Substitutions in a minibinder against a sigma factor domain protein

The target was RNA polymerase sigma factor 70 region 4 type 2 domain-containing protein.

Target sequence: MTEQGTTRDPEARFEALAHVVVEPLHRYLVRRADADVVDDVLSETLLVLWRRIDDVPGLGAGPAVDPDDVLPWCYGVARGCLANARRADRRRLRLVERLTRTHEALPTAPTVHTDLHTALDKLGALDREVVLLWAWEELAPRQIAQVTGMTSNAVSIRLHRAKKKLAGLLERKNSALAGHETSEGRSSR

Starting minibinder: MRSDDELAEALRREFGPRNSLLVKIFERSGGSSDGRKVLAVAFRLRLRQVGDAALRRFFERYFERR

Computed backbone of the complex, before any changes:
């Protein structure tokens, strides 16, 4: 229950939204970007949310904010901000490569990769994002469609195929750990 | 504060990695009206999480008297 004078107050609405979404947005970005990029992208995301507070679906006038109503749209904003940051970084790296010839090959880095992490790296970028949104952000295909700009049906098809590819990659790793890898058995199907 | 660059520098020096989101908001917004509103909310959220007395005193000096 809000006072009449605060029902359309954009700062109060933004604070109510931020209280619900800042931590989920941070986790979303940590899964997709290096630590030095996360807070840069999150800062831009929050500025966009403030400027577009009236565009946030399901955000009412009151203090109660339902994460399921607002998060898919907010993830879409963060995804766009992250894409912008990656484009700027690629432009910067191309300039650095022209000016310098440096190589950063460390035998111990990365130190630890899970079988799942390695398998996810083998997916195309969009398939990886669909799987992450489903597995970690726990979104339904309809919500993933909202985040990514795809149709709900295209998300469902893509998710099914990506899950099968991951399962196959993980089975090969398990087979290799248990003995010799047997890729011939898979090709007969 | 006299300039937003000086405030950003003070934030980085005093609160650095622990408050990097606050620093990034300030650097990106340049002290604009939009940036000050977002920063005020981010400060309040951070203060609720950690209860840092130095951060609270900084917030009070910067936002409540300016």
């Amino acid at each position: 229950m809000t006072e009449q004078g605060t029902t359309r107050d954009p700062e109060a609405r933004f604070e109510a939204l931020a209280h619900v979404v800042v931590e989920p947005l941070h986790r979303y970005l940590v899964r997709r970007a290096d630590a030095d990029v996360v807070d840069d992208v999150l800062s831009e995301t929050l500025l966009v949310l403030w400027r577009r507070i009236d565009d946030v679906p399901g955000l009412g006038a009151g203090p109660a904010v339902d994460p399921d109503d607002v998060l898919p749209w907010c993830y879409g904003v963060a995804r766009g901000c992250l894409a912008n940051a990656r484009r700027a970084d690629r432009r910067r790296l191309r300039l650095v490569e022209r000016l310098t010839r440096t190589h950063e090959a460390l035998p111990t880095a990365p130190t630890v990769h899970t079988d799942l992490h390695t398998a996810l790296d083998k997916l195309g970028a969009l398939d990886r994002e669909v799987v992450l949104l489903w597995a970690w952000e726990e979104l339904a295909p309809r919500q993933i469609a909202q985040v990514t700009g795809m149709t709900s049906n295209a998300v469902s098809i893509r998710l099914h195929r990506a899950k099968k590819k991951l399962a196959g990659l993980l089975e090969r790793k398990n087979s290799a750990l248990a003995g010799h890898e047997t890729s011939e058995g898979r090709s007969s199907r | 504060m006299r300039s937003d660059d000086e405030l950003a520098e003070a934030l980085r020096r005093e609160f650095g990695p622990r408050n990097s989101l606050l620093v990034k908001i300030f650097e990106r917004s340049g002290g604009s009206s939009d940036g000050r509103k977002v920063l005020a909310v981010a400060f309040r959220l951070r203060l609720r999480q950690v209860g840092d007395a130095a951060l609270r005193r900084f917030f009070e000096r910067y936002f409540e008297r300016r």

The structures were computed, so every binding effect below is a prediction rather than a measurement.

The first mutant was R28→V/R48→L. Binder R28 had formed salt bridges with target D40 and E44 and a hydrogen bond to S43, while binder R48 hydrogen-bonded to target H19. This variant was predicted to bind far less strongly than the starting design, which remained the reference. It could not be placed reliably, plausibly because hydrocarbon side chains cannot replace those polar bonds.

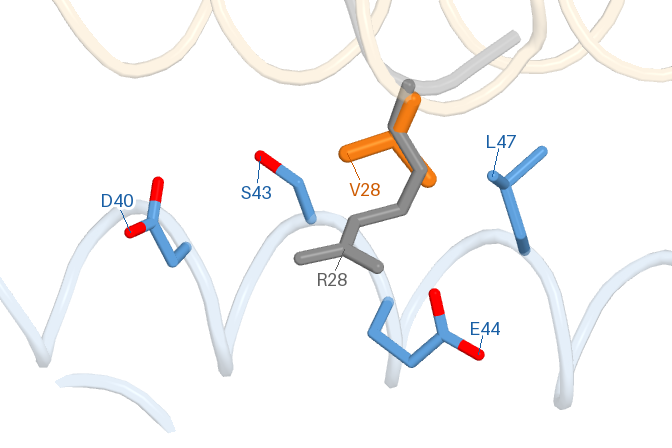
R28→V near target D40, S43, E44 and L47, with the old side chain gray, the new one orange and target residues blue. Here and below, any dashes link polar atoms that lie close in one sampled model; a bond that most other predictions lack is treated as absent in the text.

S32→T/F59→Y changed a binder loop and helix 4, at positions with no steady target contact. Predicted binding afterward was stronger, and this mutant became the reference. Neither new residue engaged the target, so the contacts did not explain the gain.

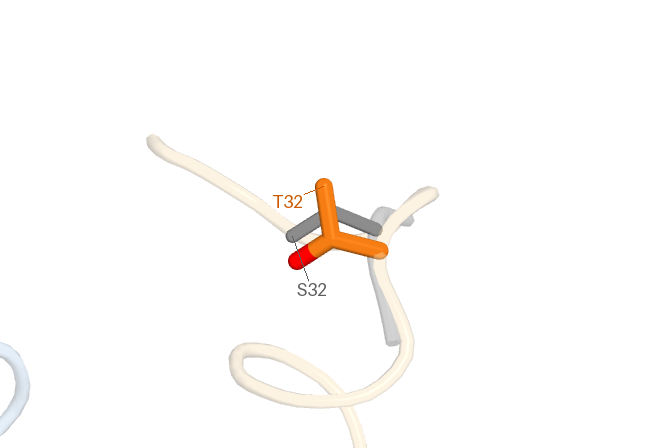
S32→T, with no target residue close enough to draw.

In L21→R/R44→H, binder L21 had rested against target D39, L42, S43 and L46, and binder R44 had paired with target E11 and E15. The result was a much looser predicted binder than the reference. No dependable pose emerged. Charge in a partly nonpolar site and weakened salt bridges could both have contributed.

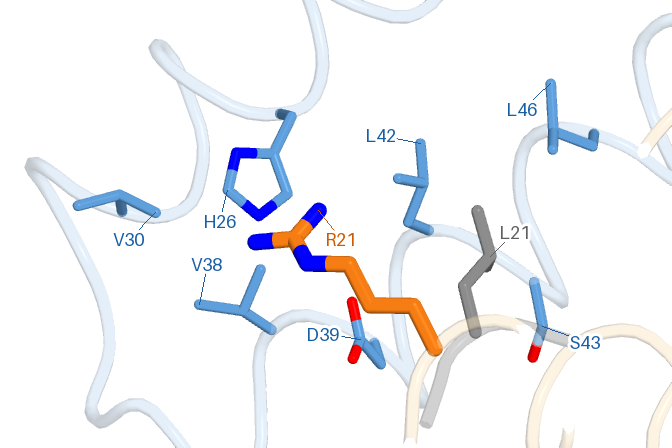
L21→R overlaid on the reference pose, near target D39, L42, S43 and L46.

L21→I/K37→S/Q49→N replaced the same leucine, a lysine lying against target W50 and a glutamine grazing target E23. It was expected to impair binding severely. Binder I21 missed target L46, S37 kept target W50 and hydrogen-bonded to E11, and N49 had no steady partner. The branched isoleucine may have fitted poorly, though its effect was not isolated.

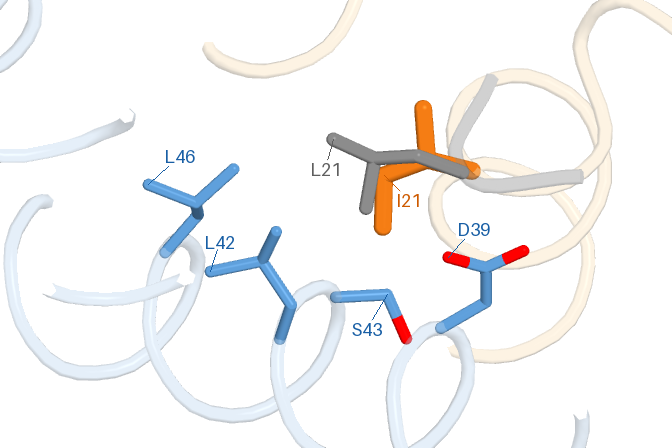
L21→I beside target D39, L42, S43 and L46.

Next came I25→L/A40→Q/R44→Y. Binder I25 had touched target S43, A40 had skimmed target E11, and R44 had bridged target E11 and E15. According to the prediction, the mutant was far worse at holding the target. Its placement was uncertain, and losing a positive charge beside two glutamates was one plausible cause.

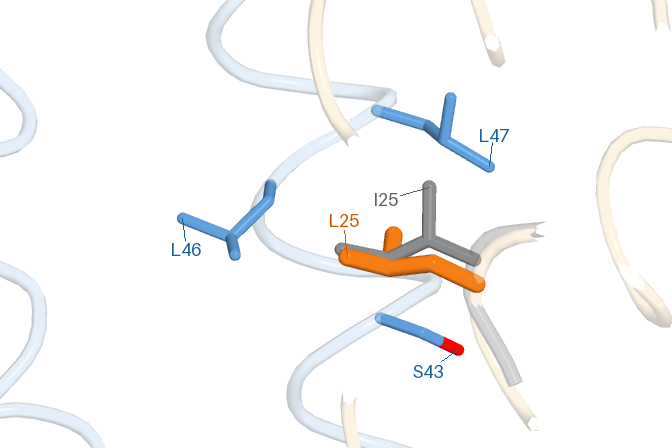
I25→L beside target S43, L46 and L47.

R36→M/F63→I altered binder helices 3 and 4, where neither residue had a lasting target partner. The predicted affinity exceeded that of the reference, and both substitutions were carried forward. The new side chains also stayed off the target, leaving no direct explanation.

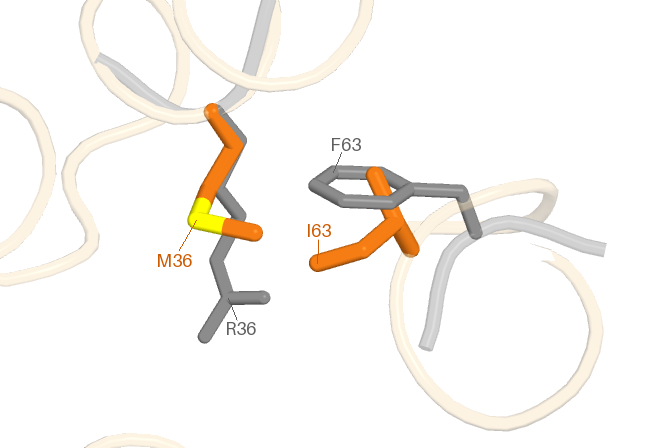
R36→M/F63→I, with no target residue near enough to show.

K24→G/V41→A/L45→F replaced binder residues that touched, respectively, target D39 and D40, F14 and E15, and A18, H19 and V22. The variant was modelled as binding much less strongly. Binder G24 only brushed target S43, A41 kept just target F14, and F45 just target V22. Glycine may have loosened helix 2, while the resized side chains may have spoiled the fit of helix 3.

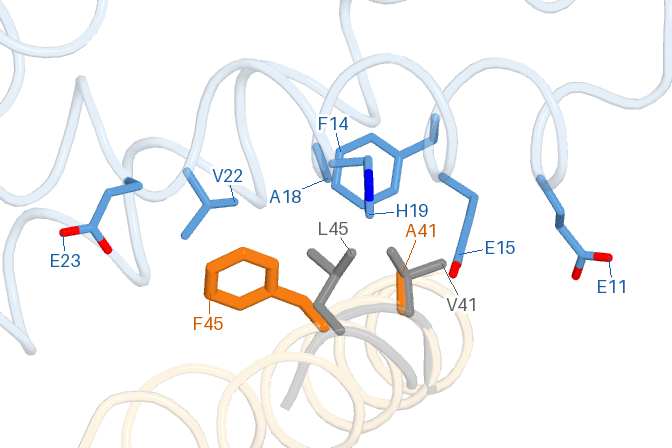
L45→F and V41→A near target F14, E15, A18, H19 and V22.

In K24→R/I25→N/D34→T, binder K24 had lain against target D39 and D40, I25 against target S43, and D34 had hydrogen-bonded to target W50. Computed binding was far weaker, with no trustworthy arrangement of the complex. Asparagine perhaps packed less well than isoleucine, and threonine may have been a poorer partner for the tryptophan.

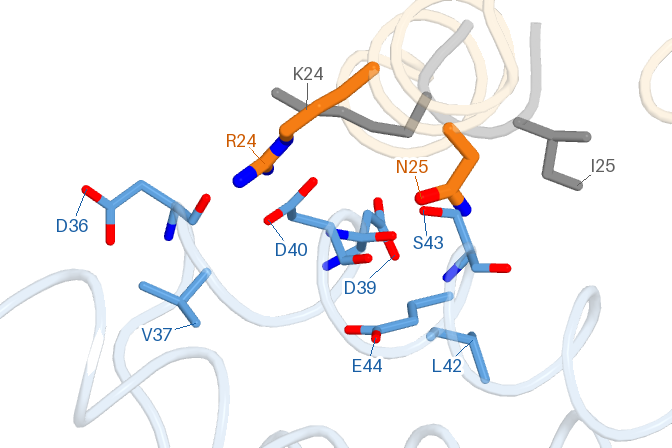
I25→N and K24→R overlaid on the reference pose, near target D39, D40, L42 and S43.

R28→N/K37→N/V38→M changed the arginine bonded to target D40 and S43, the lysine on target W50, and a valine nestled among target F14, L46, L47 and W50. This gave a far looser binder in the prediction, with no reliable pose. The asparagines may have been too short and the methionine too long.

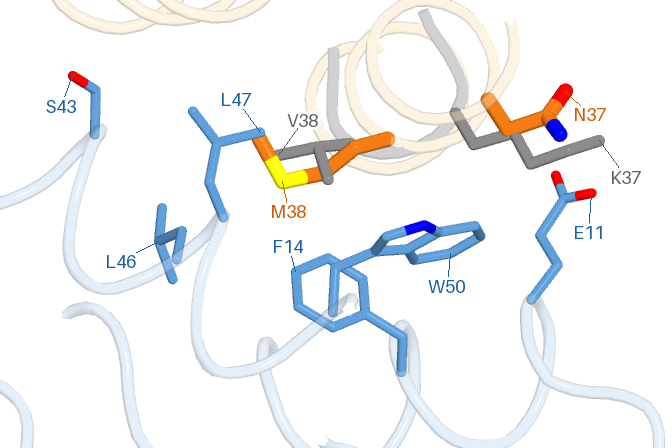
V38→M and K37→N near target E11, F14, L46, L47 and W50.

L47→I/R61→E involved the binder's own L47 and R61, neither in steady contact with the target. The pair was predicted to improve binding, and this mutant became the reference. The new residues found no target partners, and binder L45 even lost target V22, so the gain went unexplained.

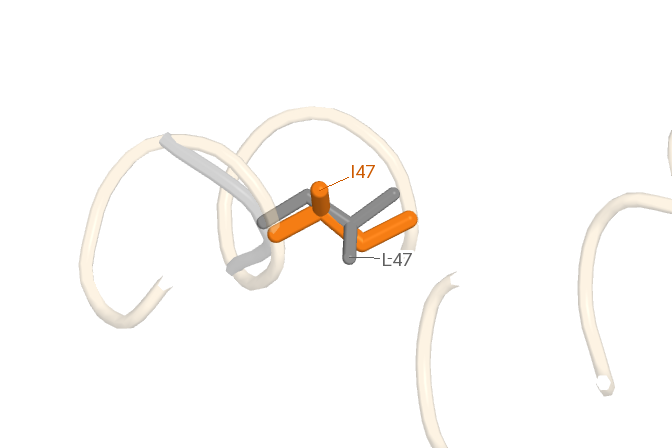
Binder L47→I, with no target residue within drawing range.

S29→N/K37→N replaced binder residues resting on target L47 and W50, respectively. By the prediction, it made the binder worse at holding the target. Both contacts survived, and binder D34 gained a salt bridge to target R51. Polar amides may simply have suited those hydrophobic partners less well.

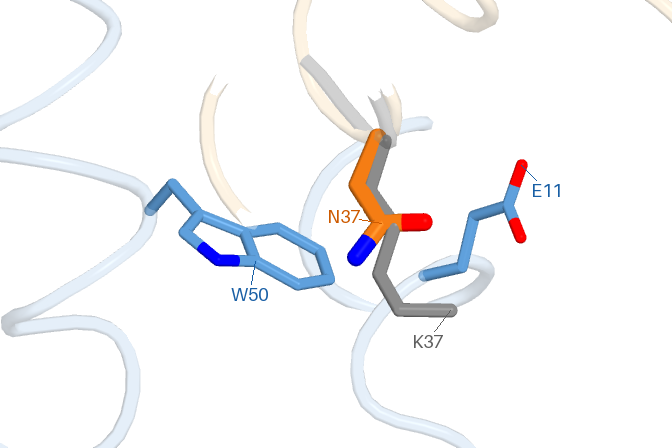
K37→N beside target E11 and W50.

L21→D/K24→A removed the leucine spanning target D39, L42, S43 and L46 and the lysine beside target D39 and D40. Its expected affinity trailed that of the reference by a wide margin. Both new residues touched only target D39. An aspartate there likely sacrificed nonpolar packing and brought like charges together.

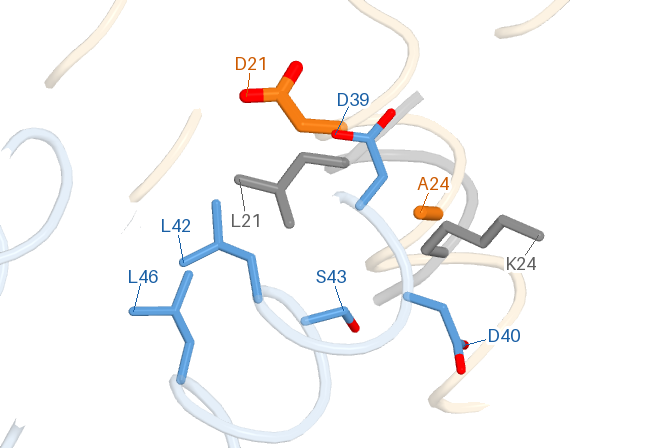
L21→D/K24→A near target D39, D40, L42, S43 and L46.

A10→R/K24→A/S29→A again shortened that lysine, and also changed binder A10, which had no steady target contact, and S29, which touched target L47. The variant was predicted to bind more strongly and became the reference. Binder A24 kept target D39 and A29 kept target L47, while salt bridges appeared from binder D34 to target R51 and from binder K37 to target E11. No single substitution could be credited, but the result pointed to L21→D as the previous mutant's main problem.

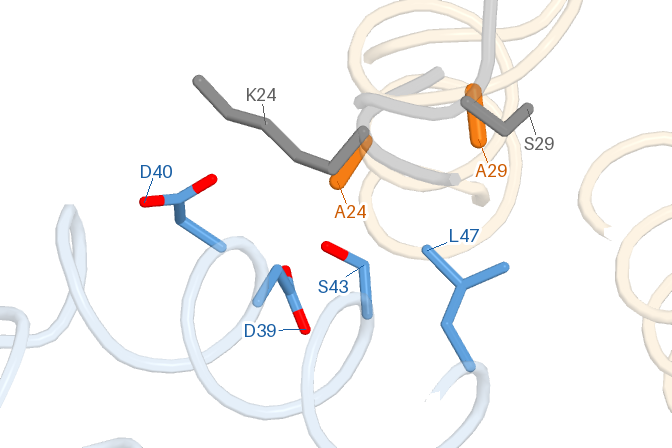
K24→A and S29→A near target D39, D40, S43 and L47.

Before L21→F/D34→P, binder L21 touched target L42 and S43, and binder D34 bonded to target W50 and R51. Modelled binding afterward was much weaker. Binder F21 reached target D39, L42 and L46 but not S43, and P34 hardly met target W50. Proline could make neither of aspartate's bonds, and the bulky ring may have displaced helix 2.

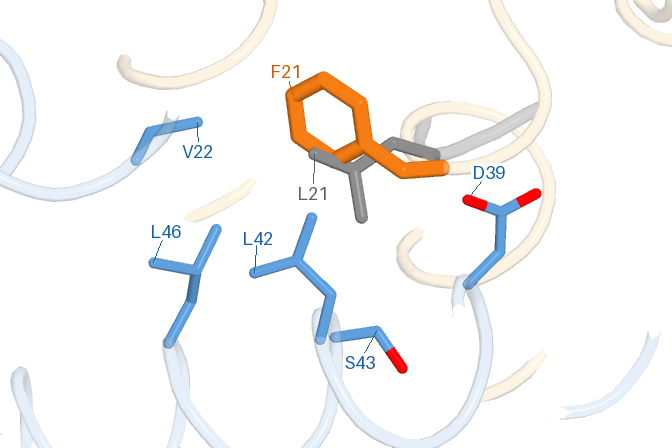
L21→F near target D39, L42, S43 and L46.

R28→H/D34→F exchanged the arginine bonded to target D40 and S43 and the aspartate bonded to target W50 and R51. The resulting binder was predicted to be far looser than the reference. No convincing pose was found, suggesting that rings were poor replacements for one or both charged groups.

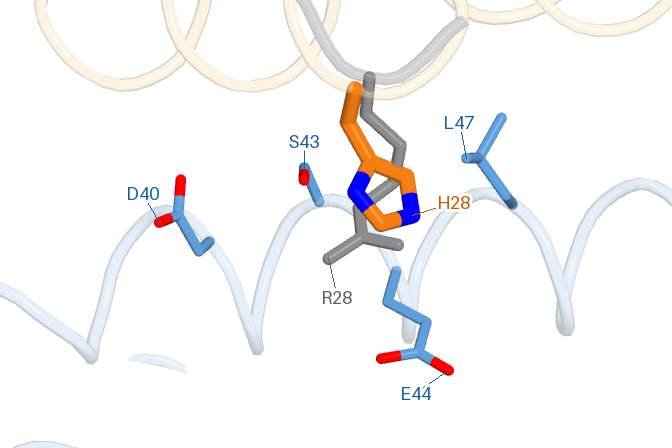
R28→H beside target D40, S43, E44 and L47.

D34→I/V41→K changed that aspartate again, along with a valine lying on target F14 and E15. It was expected to impair binding greatly, and the binder's position was unresolved. Isoleucine offered no polar group, and lysine may have been too long and charged to sit against the phenylalanine.

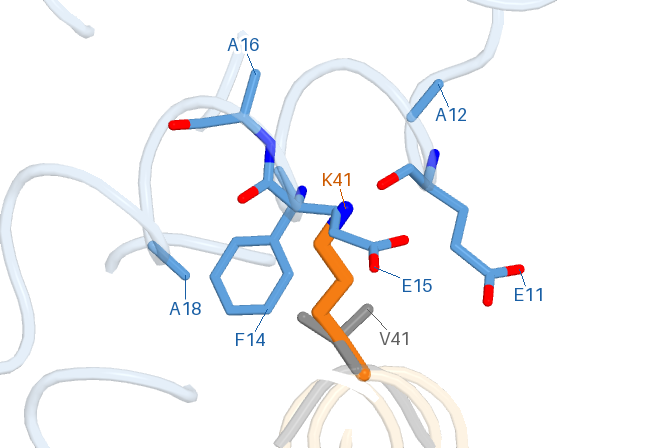
V41→K overlaid on the reference pose, near target E11, F14, E15 and A18.

A24→K/A29→S/R46→E reverted the alanines on target D39 and L47 and reversed the charge of binder R46, which had no steady target partner. The prediction had it holding the target less well. Binder K24 regained target D40, but the bonds from binder D34 to target R51 and binder Q49 to target E23 disappeared. That fitted a preference for the alanines, although R46→E could also have been responsible.

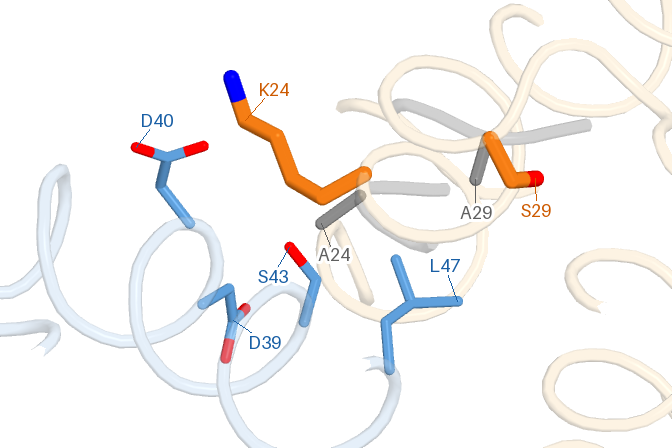
A24→K and A29→S near target D39, D40, S43 and L47.

A24→I/I25→W/A29→I enlarged the binder residues facing target D39, S43 and L47, respectively. Its computed affinity fell far below that of the reference. Binder W25 hydrogen-bonded to the target D39 backbone and covered target L42, S43 and L46, but binder L21 lost target L42 and S43, and binder S20 lost its bond to target D39. The tryptophan appeared to gain its contacts by crowding out its neighbors.

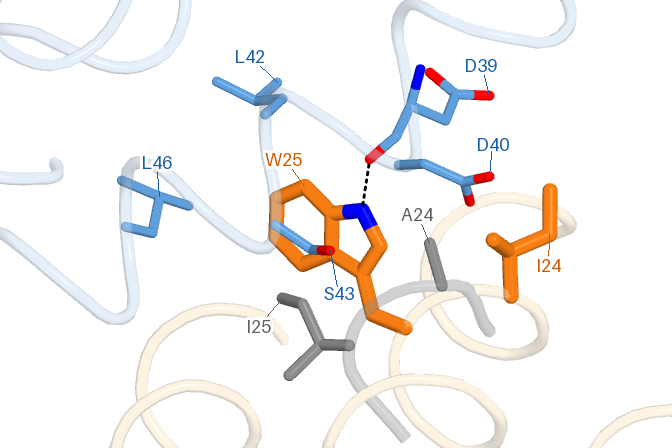
I25→W and A24→I near target D39, D40, L42, S43 and L46.

The best design carried A10→R/K24→A/S29→A/S32→T/R36→M/L47→I/F59→Y/R61→E/F63→I. It was predicted to bind far better than the start, with a confidently modelled interface.

Final sequence: MRSDDELAERLRREFGPRNSLLVAIFERAGGTSDGMKVLAVAFRLRIRQVGDAALRRFYEEYIERR

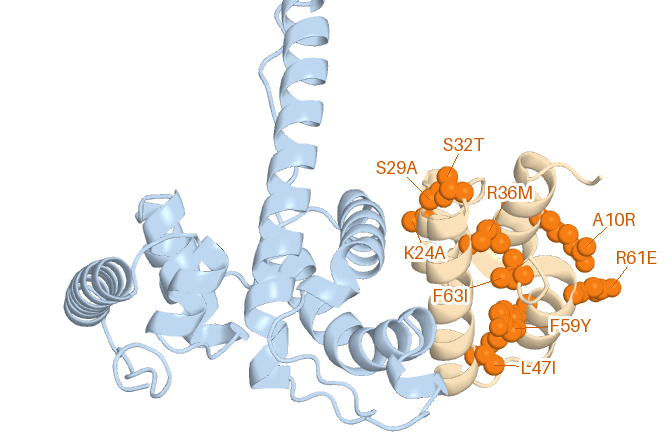
The final complex, with the target pale blue, the binder pale orange and side chains that differ from the start as orange spheres.

Overall, the predictions favored modestly sized aliphatic side chains at the center of the interface: binder L21 on target L42 and S43, I25 on target S43, V38 among target F14, L46, L47 and W50, V41 on target F14 and E15, and L45 on target A18 and H19. Around them they favored complementary charges, with binder R28 facing target D40, binder D34 facing target R51 and W50, and binder K37, R44 and R48 facing the target's E11 and E15 patch. Binder S20 and Q49 added hydrogen bonds to target D39 and E23, and alanine suited binder positions 24 and 29.

The predictions disfavored mutants that added charge or bulk to the aliphatic positions, reshaped them even subtly, or replaced binder R28, D34, K37 or R44, though substitutions always came in groups and individual blame remained an inference. Every predicted gain left those residues intact and changed only positions 24 and 29 or positions outside the interface.